A surface built mostly from β-strands, with greasy side chains lying among charges of both signs, poses an awkward chemical problem. Any partner that covers it displaces water from polar and nonpolar groups alike, and burial that suits one group can be costly for its neighbour. An antibody Fv faced such a surface on a Tat pathway signal sequence domain protein from Thiocapsa.

The target sequence was: MNHRNLMQALLLLSIGTFTGIGSAQEIKLELNKMEPQPETKACRAYLVFDNSAGPAIEALQLDLILFDQAGVIVRRLAVDTAPLRAAKTTVKLFDIPVLDCADIRRILINEVLECRDAEGPQTDCIERLTLSTRAETQLVK

The starting antibody was: VH: QVQLVQSGAEVKKPGASVKVSCKAFGYTFTNSLLHWVRQAPGQGLEWVGWIYPDWGMWNYAQKFQGRVTMTRDTSISTAYMELSRLRSDDTAVYYCARNTKKGYAMAIWGQGTMVTVSS VL: DIQMTQSPSSVSASVGDRVTIACRASESIDKYLNWYQQRPGKAPQLLIYAADHLESGVPSRFSGSGSGTDFTLTINSLQPEDFATYYCQQYDHEEFTFGGGTKLEIK

Predicted complex (target, then binder):
Amino acid sequence: MNHRNLMQALLLLSIGTFTGIGSAQEIKLELNKMEPQPETKACRAYLVFDNSAGPAIEALQLDLILFDQAGVIVRRLAVDTAPLRAAKTTVKLFDIPVLDCADIRRILINEVLECRDAEGPQTDCIERLTLSTRAETQLVK
Amino acid sequence: QVQLVQSGAEVKKPGASVKVSCKAFGYTFTNSLLHWVRQAPGQGLEWVGWIYPDWGMWNYAQKFQGRVTMTRDTSISTAYMELSRLRSDDTAVYYCARNTKKGYAMAIWGQGTMVTVSS
Amino acid sequence: DIQMTQSPSSVSASVGDRVTIACRASESIDKYLNWYQQRPGKAPQLLIYAADHLESGVPSRFSGSGSGTDFTLTINSLQPEDFATYYCQQYDHEEFTFGGGTKLEIK
């Protein structure tokens, strides 16, 4: 909270030294809803990306691991969630095939396979991601 | 009206890569999974993987992990499958197929692309 | 992986005959099974989805049945255009797997 009020000051200068560093190029990713699609035996995930703090994202490839209610891995997916425009919240929907929503306890962002913004390839995108969920399904990194 | 049209036959040497295209007509390209399935001469069908064109979600069969890349260009309703480090047992007809909303049935198939790998 | 075993691997029959083709899954796949027809030199075509539902435009002489591990495709009153190879495919689990195929030869 307090370091957000300092974001203006850190905009160009903060280097792991003080409050506000956490505002640098943050991407907020919320798992908003998991909606069953019984006709296709799929689970529709609604992902909300808030890219208001950083540059446009041209590639953001995530390695996702899905765990069932017993904690066992049931699916691994790779997704490219880009493009994400600067100063914009974007909603992305995708159907996880052949899996009931009730069978997905946790989604792990295991690795960022590729990350590229307007300035080229980046290596810190896992750290830029701030995760939350409004669903019963956990979203972690 | 609804159809998938694939790129032409390819002849490659071992160690090369091939990129097969699949252009969609008559439906909204981003709303359906697109499968890739191959068939070696005289053999059965083998699932390679799928891509979801909307934002580039994919899953590959274990056998092809690390050698296959599935991509798309939504501006021209076209999917691509690239297979690298080709070997002679990759010789096959490669099909793209549109997933239906009635389970994971492949109702619309491309005409197939023959890829021949020979030294 | 779920192994899909088809039998017989080939069958010869006459026009007008009734033919059945079997498909067995290595573990239960409920009803999540599709059947495809592939004519020589052509792409496969969907016949049956969800074990027993005819795809639109498929002649009613085709029917599917089964659940769990044992499934059949039946062709009543065989026609000359039914010369093809038939494949089952499960979609209960990724990776999606096909049976080895059954070649139907018309005498």

HC and LC mark residues of the antibody's heavy and light chains, each numbered sequentially rather than by an antibody convention. The structures, and the verdicts on whether a swap strengthened or weakened binding, all came from computation and not from experiment.

The first design combined HC L33V in CDR-H1, which shortened a hydrophobic side chain, with LC E94Q in CDR-L3, which removed a negative charge. The starting antibody could not be placed reliably on the target, so what either old residue touched was unknown. The pair was predicted to be deleterious. The variant's placement was also uncertain, and neither swap could be singled out as the cause.

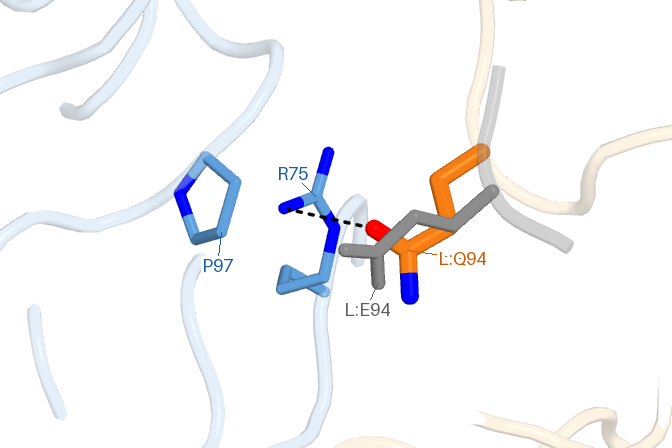
LC E94Q is shown near target Arg75 and Pro97, with the old side chain in gray, the new one in orange and target residues in blue. Each close-up shows one of several predicted models, with close polar atoms joined by dashes; the description keeps to bonds found in a majority of the models.

HC M57L, again made on the starting antibody, exchanged a flexible CDR-H2 methionine of unknown contacts for a branched leucine. This swap was expected to hurt binding. The two residues are similarly greasy and differ in shape, but there was no dependable model of the complex to show whether shape mattered.

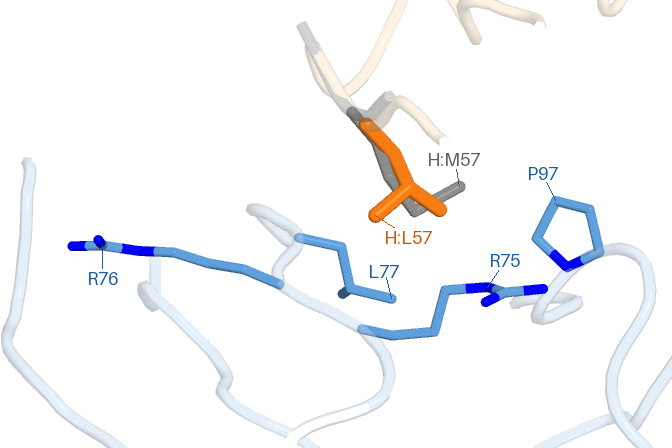
HC M57L is shown with target Arg75, Arg76, Leu77 and Pro97, the old binder superimposed on the new pose.

One position along, HC W58M replaced a broad indole ring, its partners likewise undefined, with a slender thioether chain. The result was a predicted loss relative to the start. No clear binding arrangement emerged that could account for it.

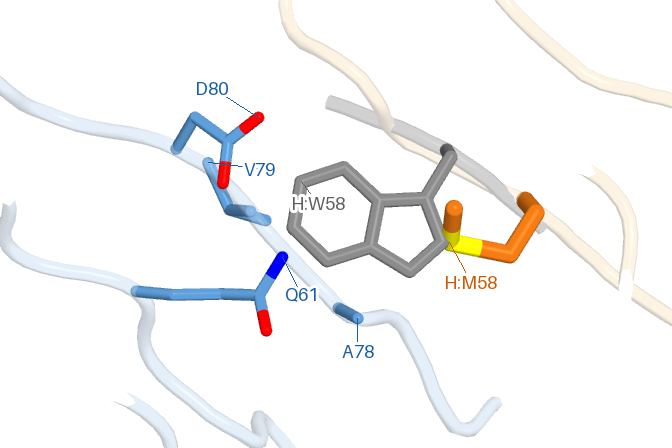
HC W58M is shown beside target Gln61, Ala78, Val79 and Asp80.

HC L33K put a long, positively charged side chain in place of HC Leu33, which had no established contacts. It was predicted to diminish binding. The antibody's position stayed unresolved, so the effect could not be traced to any particular target residue.

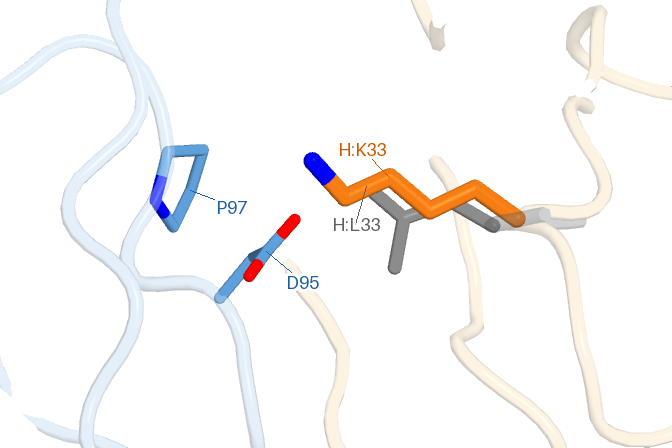
HC L33K is shown with target Asp95 and Pro97.

The next design paired HC W55M with HC M57L, removing an aromatic ring and adding a branch in CDR-H2, where the starting contacts were unknown. Together they were predicted to be deleterious, and the starting antibody remained the best design so far. The model again offered no trustworthy contacts. Since HC M57L had been unfavorable alone, the result said little about methionine at HC position 55.

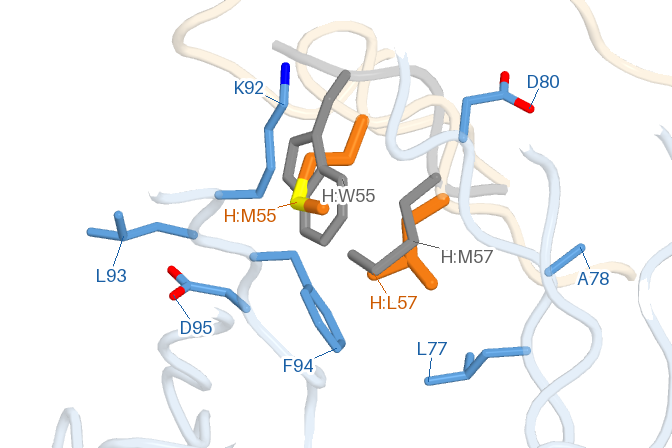
HC W55M and HC M57L are shown among target Leu77, Ala78, Asp80 and Lys92 through Asp95.

LC Y32D turned a CDR-L1 tyrosine, whose partners could not be assigned, into a small, negatively charged aspartate. The swap was predicted to be beneficial, and this became the best design so far. The complex could now be modelled with confidence, yet LC Asp32 made no consistent contact with the target, so direct contacts did not explain the gain. The swap was carried forward.

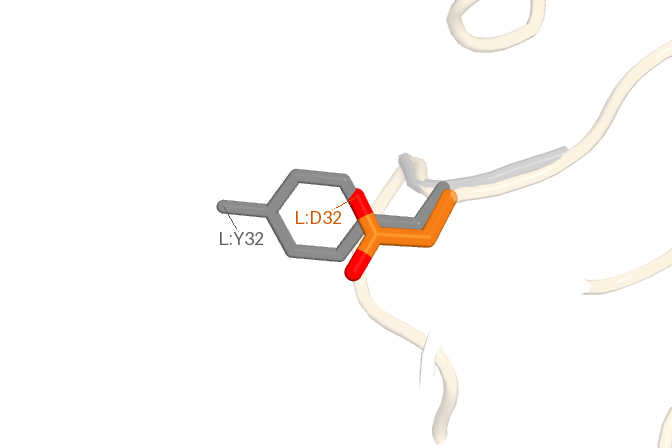
LC Y32D is shown with the old binder superimposed on the new pose and no target residue near enough to draw.

On that background, HC W58Y exchanged one aromatic residue for a smaller one. HC Trp58 had rested against target Gln61, Ala78, Val79 and Asp80, while its backbone hydrogen-bonded to that of Ala78. Tyrosine was expected to hurt, and it was not kept. The antibody's placement became uncertain again, leaving no new contacts to interpret. The smaller ring may have covered this patch less well, which would also fit the earlier result with methionine.

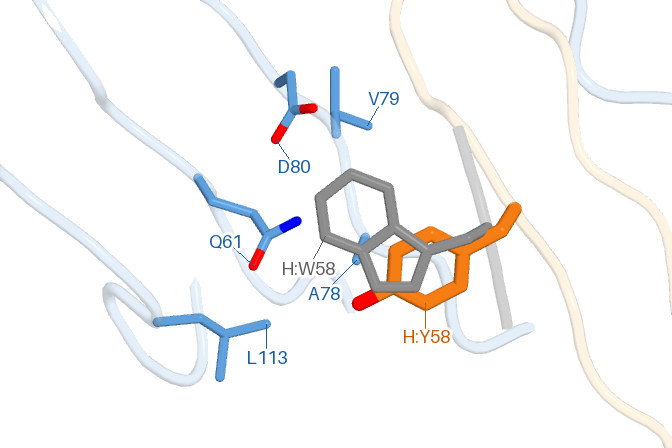
HC W58Y is shown against target Gln61, Ala78, Val79, Asp80 and Leu113.

HC W55Y and HC W58R were then introduced together. HC Trp55 had lain against target Leu93, Phe94 and Asp95 and hydrogen-bonded to the Leu93 backbone, while HC Trp58 covered the patch around target Gln61 and Asp80. The pair was predicted to boost binding greatly, and both swaps joined LC Y32D in the best design so far.

HC Tyr55 kept contact with target Phe94, hydrogen-bonded to the backbone of Asp95 and formed a main-chain hydrogen bond with Asp80. HC Arg58 preserved the packing and backbone bond with target Ala78, adding a hydrogen bond to Gln61 and a salt bridge to Asp80. Elsewhere, salt bridges appeared from framework HC Arg72 to target Asp80 and from LC Asp92 to target Lys41. HC Asn59 gave up a hydrogen bond to the target Arg76 backbone and settled against Leu77. Arginine plausibly suited a polar, acidic patch that tryptophan had merely covered, although this design alone could not divide the credit between the swaps.

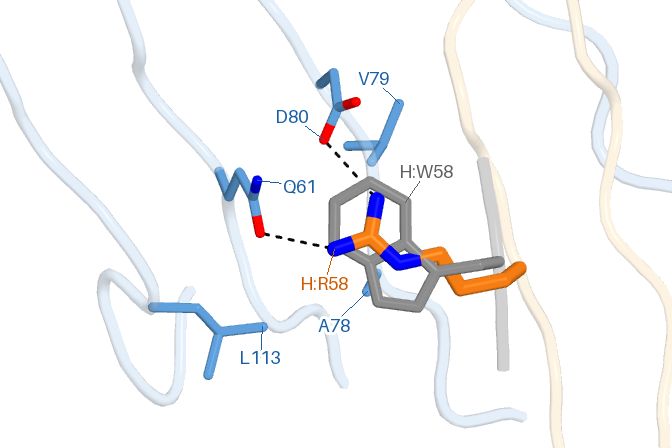
HC W58R is shown with target Gln61, Ala78, Val79, Asp80 and Leu113.

HC N59R replaced the small, neutral asparagine that touched target Leu77 with a long cation. A predicted loss followed, so the asparagine stayed. HC Arg59 lay against target Arg75, bringing like charges together, and their repulsion was the likely cost. Nearby, HC Met57 gained contact with target Ile96, while HC Trp50 lost contact with target Leu77.

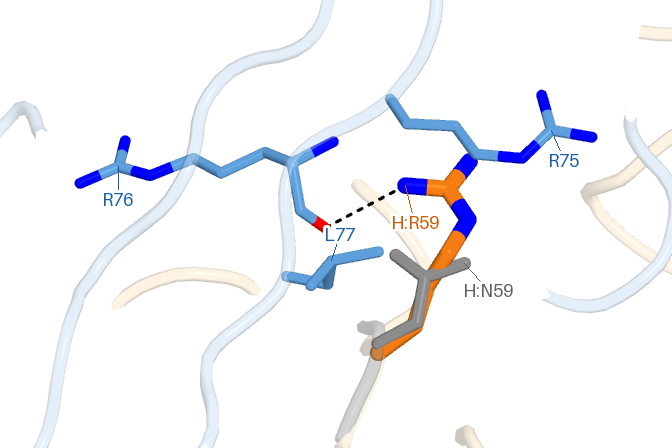
HC N59R is shown next to target Arg75, Arg76 and Leu77.

In CDR-H3, HC Y104L substituted leucine for a tyrosine that had leaned on target Pro97 and Val98 and hydrogen-bonded to the Thr40 backbone. This design was predicted to be strongly deleterious and was set aside. HC Leu104 retained only the Val98 contact. New packing of HC Leu33, HC Met57 and LC Asp32 on target Pro97, Ile96 and Lys41, respectively, apparently could not compensate. Leucine preserved hydrophobicity, but this spot probably called for the tyrosine's flat ring and polar tip as well.

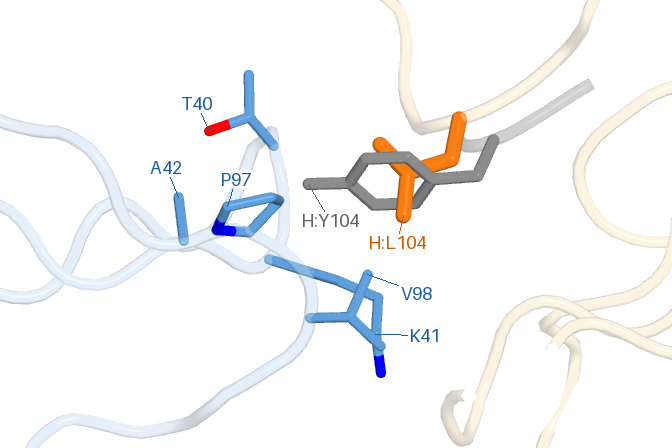
HC Y104L is shown with target Thr40, Lys41, Ala42, Pro97 and Val98.

Another design combined HC L33F with HC Y55N. HC Leu33 had only grazed target Pro97, whereas HC Tyr55 touched target Phe94 and bonded to the backbones of Asp80 and Asp95. The combination was expected to hurt, and neither swap was retained. HC Phe33 made fuller contact with Pro97, but HC Asn55 kept only the main-chain bond to Asp80, and LC Glu94 lost its contact with target Val98. Losing the tyrosine's interactions seemed the likelier cause, though the swaps were not tested separately.

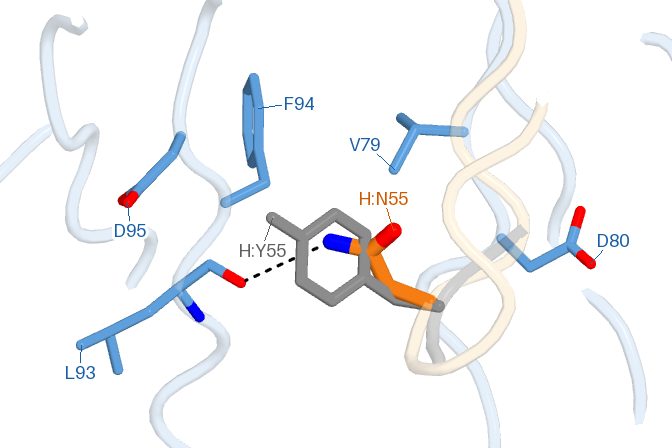
HC Y55N is shown near target Val79, Asp80, Leu93, Phe94 and Asp95.

HC Y55W restored the original tryptophan while keeping HC Arg58, replacing the side chain that met target Phe94 and the Asp95 backbone. The reversal was predicted to diminish binding sharply, so tyrosine remained. HC Trp55 held the main-chain bond to target Asp80 and touched Lys92 and Phe94, but it hydrogen-bonded to the backbone of Leu93 instead of Asp95. HC Met57 also lost contact with target Phe94, although HC Leu33 gained packing on Pro97 and HC Tyr104 a bond to the Val98 backbone. This comparison isolated a predicted advantage for tyrosine, perhaps because the bulkier indole redirected the hydrogen bond and disturbed the neighbouring methionine.

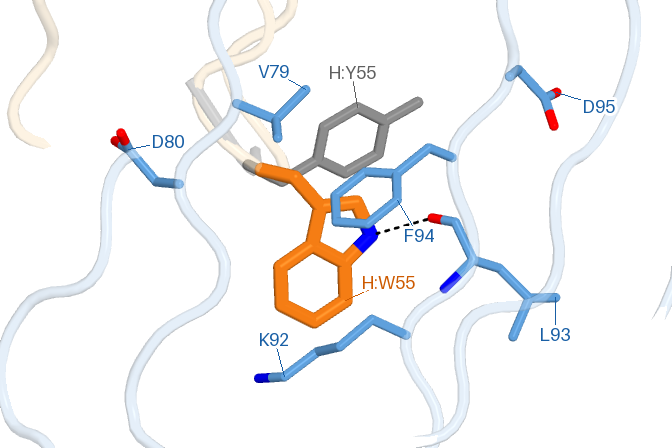
HC Y55W is shown beside target Val79, Asp80 and Lys92 through Asp95.

HC N59L exchanged the asparagine beside target Leu77 for a nonpolar residue of similar size. It was expected to help, and it was carried into a new best design so far. HC Leu59 nestled against both Leu77 and Arg75 of the target. HC Leu33 gained packing on target Pro97 and, just as with HC N59R, HC Met57 reached Ile96 while HC Trp50 left Leu77. Because those latter shifts accompanied opposite outcomes, the difference probably lay in the new side chain itself. Leucine could cover Leu77 and approach Arg75 without bringing a competing charge.

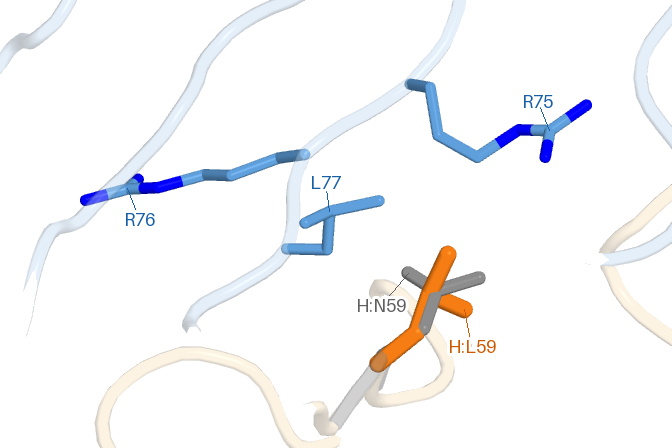
HC N59L is shown next to target Arg75, Arg76 and Leu77.

HC Y55F removed just the hydroxyl from a tyrosine that now touched target Val79 and Phe94 and bonded to the backbones of Asp80 and Asp95. The outcome was a large predicted loss, and the swap was dropped. HC Phe55 kept the main-chain bond to Asp80, but its ring lay against target Lys92, Leu93 and Phe94, without the Val79 contact or the Asp95 bond. Asparagine and tryptophan had lacked that bond too, suggesting that the hydroxyl both satisfied a backbone group and held the ring in place.

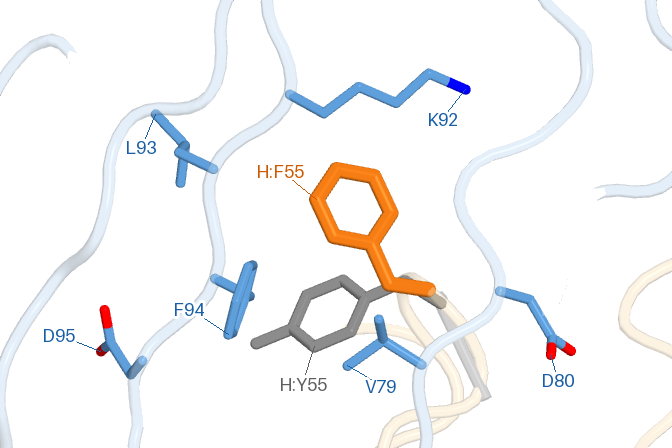
HC Y55F is shown with target Val79, Asp80 and Lys92 through Asp95.

HC G56R added a long, charged side chain where glycine had only brushed target Ala78, Val79 and Asp80. It was predicted to be highly deleterious and was not adopted. HC Arg56 contacted target Gln61 and Asp80 and formed salt bridges with Asp80 and Glu114. However, HC Arg58 and HC Arg72 both lost their bridges to Asp80, and HC Met57 lost contact with target Ile96. The added arginine seemed to compete for a carboxylate that already had partners. Glycine may also have allowed a loop shape that arginine could not readily adopt.

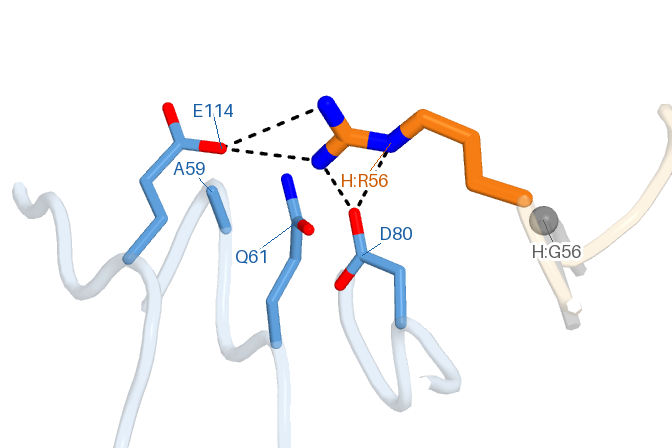
HC G56R is shown among target Ala59, Gln61, Asp80 and Glu114.

The best design overall carried HC W55Y, HC W58R, HC N59L and LC Y32D. It showed a large predicted gain over the starting antibody and had a confidently modelled interface.

Its sequence was: VH: QVQLVQSGAEVKKPGASVKVSCKAFGYTFTNSLLHWVRQAPGQGLEWVGWIYPDYGMRLYAQKFQGRVTMTRDTSISTAYMELSRLRSDDTAVYYCARNTKKGYAMAIWGQGTMVTVSS VL: DIQMTQSPSSVSASVGDRVTIACRASESIDKDLNWYQQRPGKAPQLLIYAADHLESGVPSRFSGSGSGTDFTLTINSLQPEDFATYYCQQYDHEEFTFGGGTKLEIK

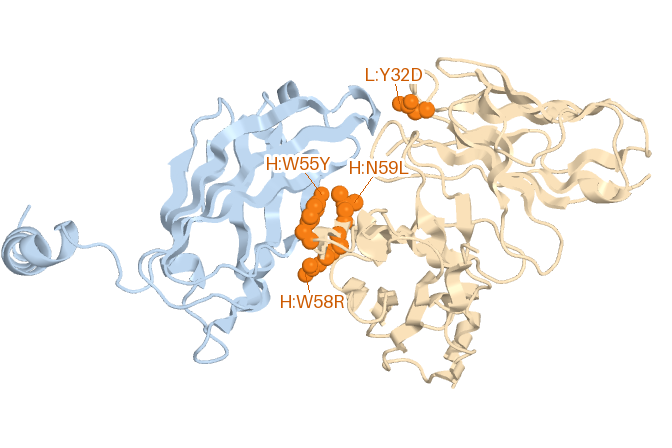
The whole final complex is shown with the target in pale blue, the antibody in pale orange and the side chains that differ from the start as orange spheres.

Taken together, the predictions favored an interface carried largely by CDR-H2, with main-chain hydrogen bonds to target Ala78 and Asp80. They preferred tyrosine at HC 55, offering a ring to target Val79 and Phe94 and a hydroxyl to the Asp95 backbone, and glycine over arginine at HC 56. HC Arg58, never tested alone, supplied positive charge to target Asp80 alongside HC Arg72. Uncharged, greasy residues suited the adjoining surface, with HC Met57 spanning target Leu77, Val79, Phe94 and Ile96, and HC Leu59 meeting Arg75 and Leu77.

Around target Pro97 and Val98, the predictions favored HC Tyr104, which also bonded to the Thr40 backbone, supported by packing from HC Leu33, HC Trp50, LC Glu94 and LC Phe96. Aspartate was preferred to tyrosine at LC 32 and paired with target Lys41 in the final model, although that bridge was absent when the swap first appeared. The changes to avoid, by these predictions, were placing a cation beside target Arg75, crowding another arginine onto Asp80, and replacing either interface tyrosine with a residue that lost its hydrogen bond to the target backbone.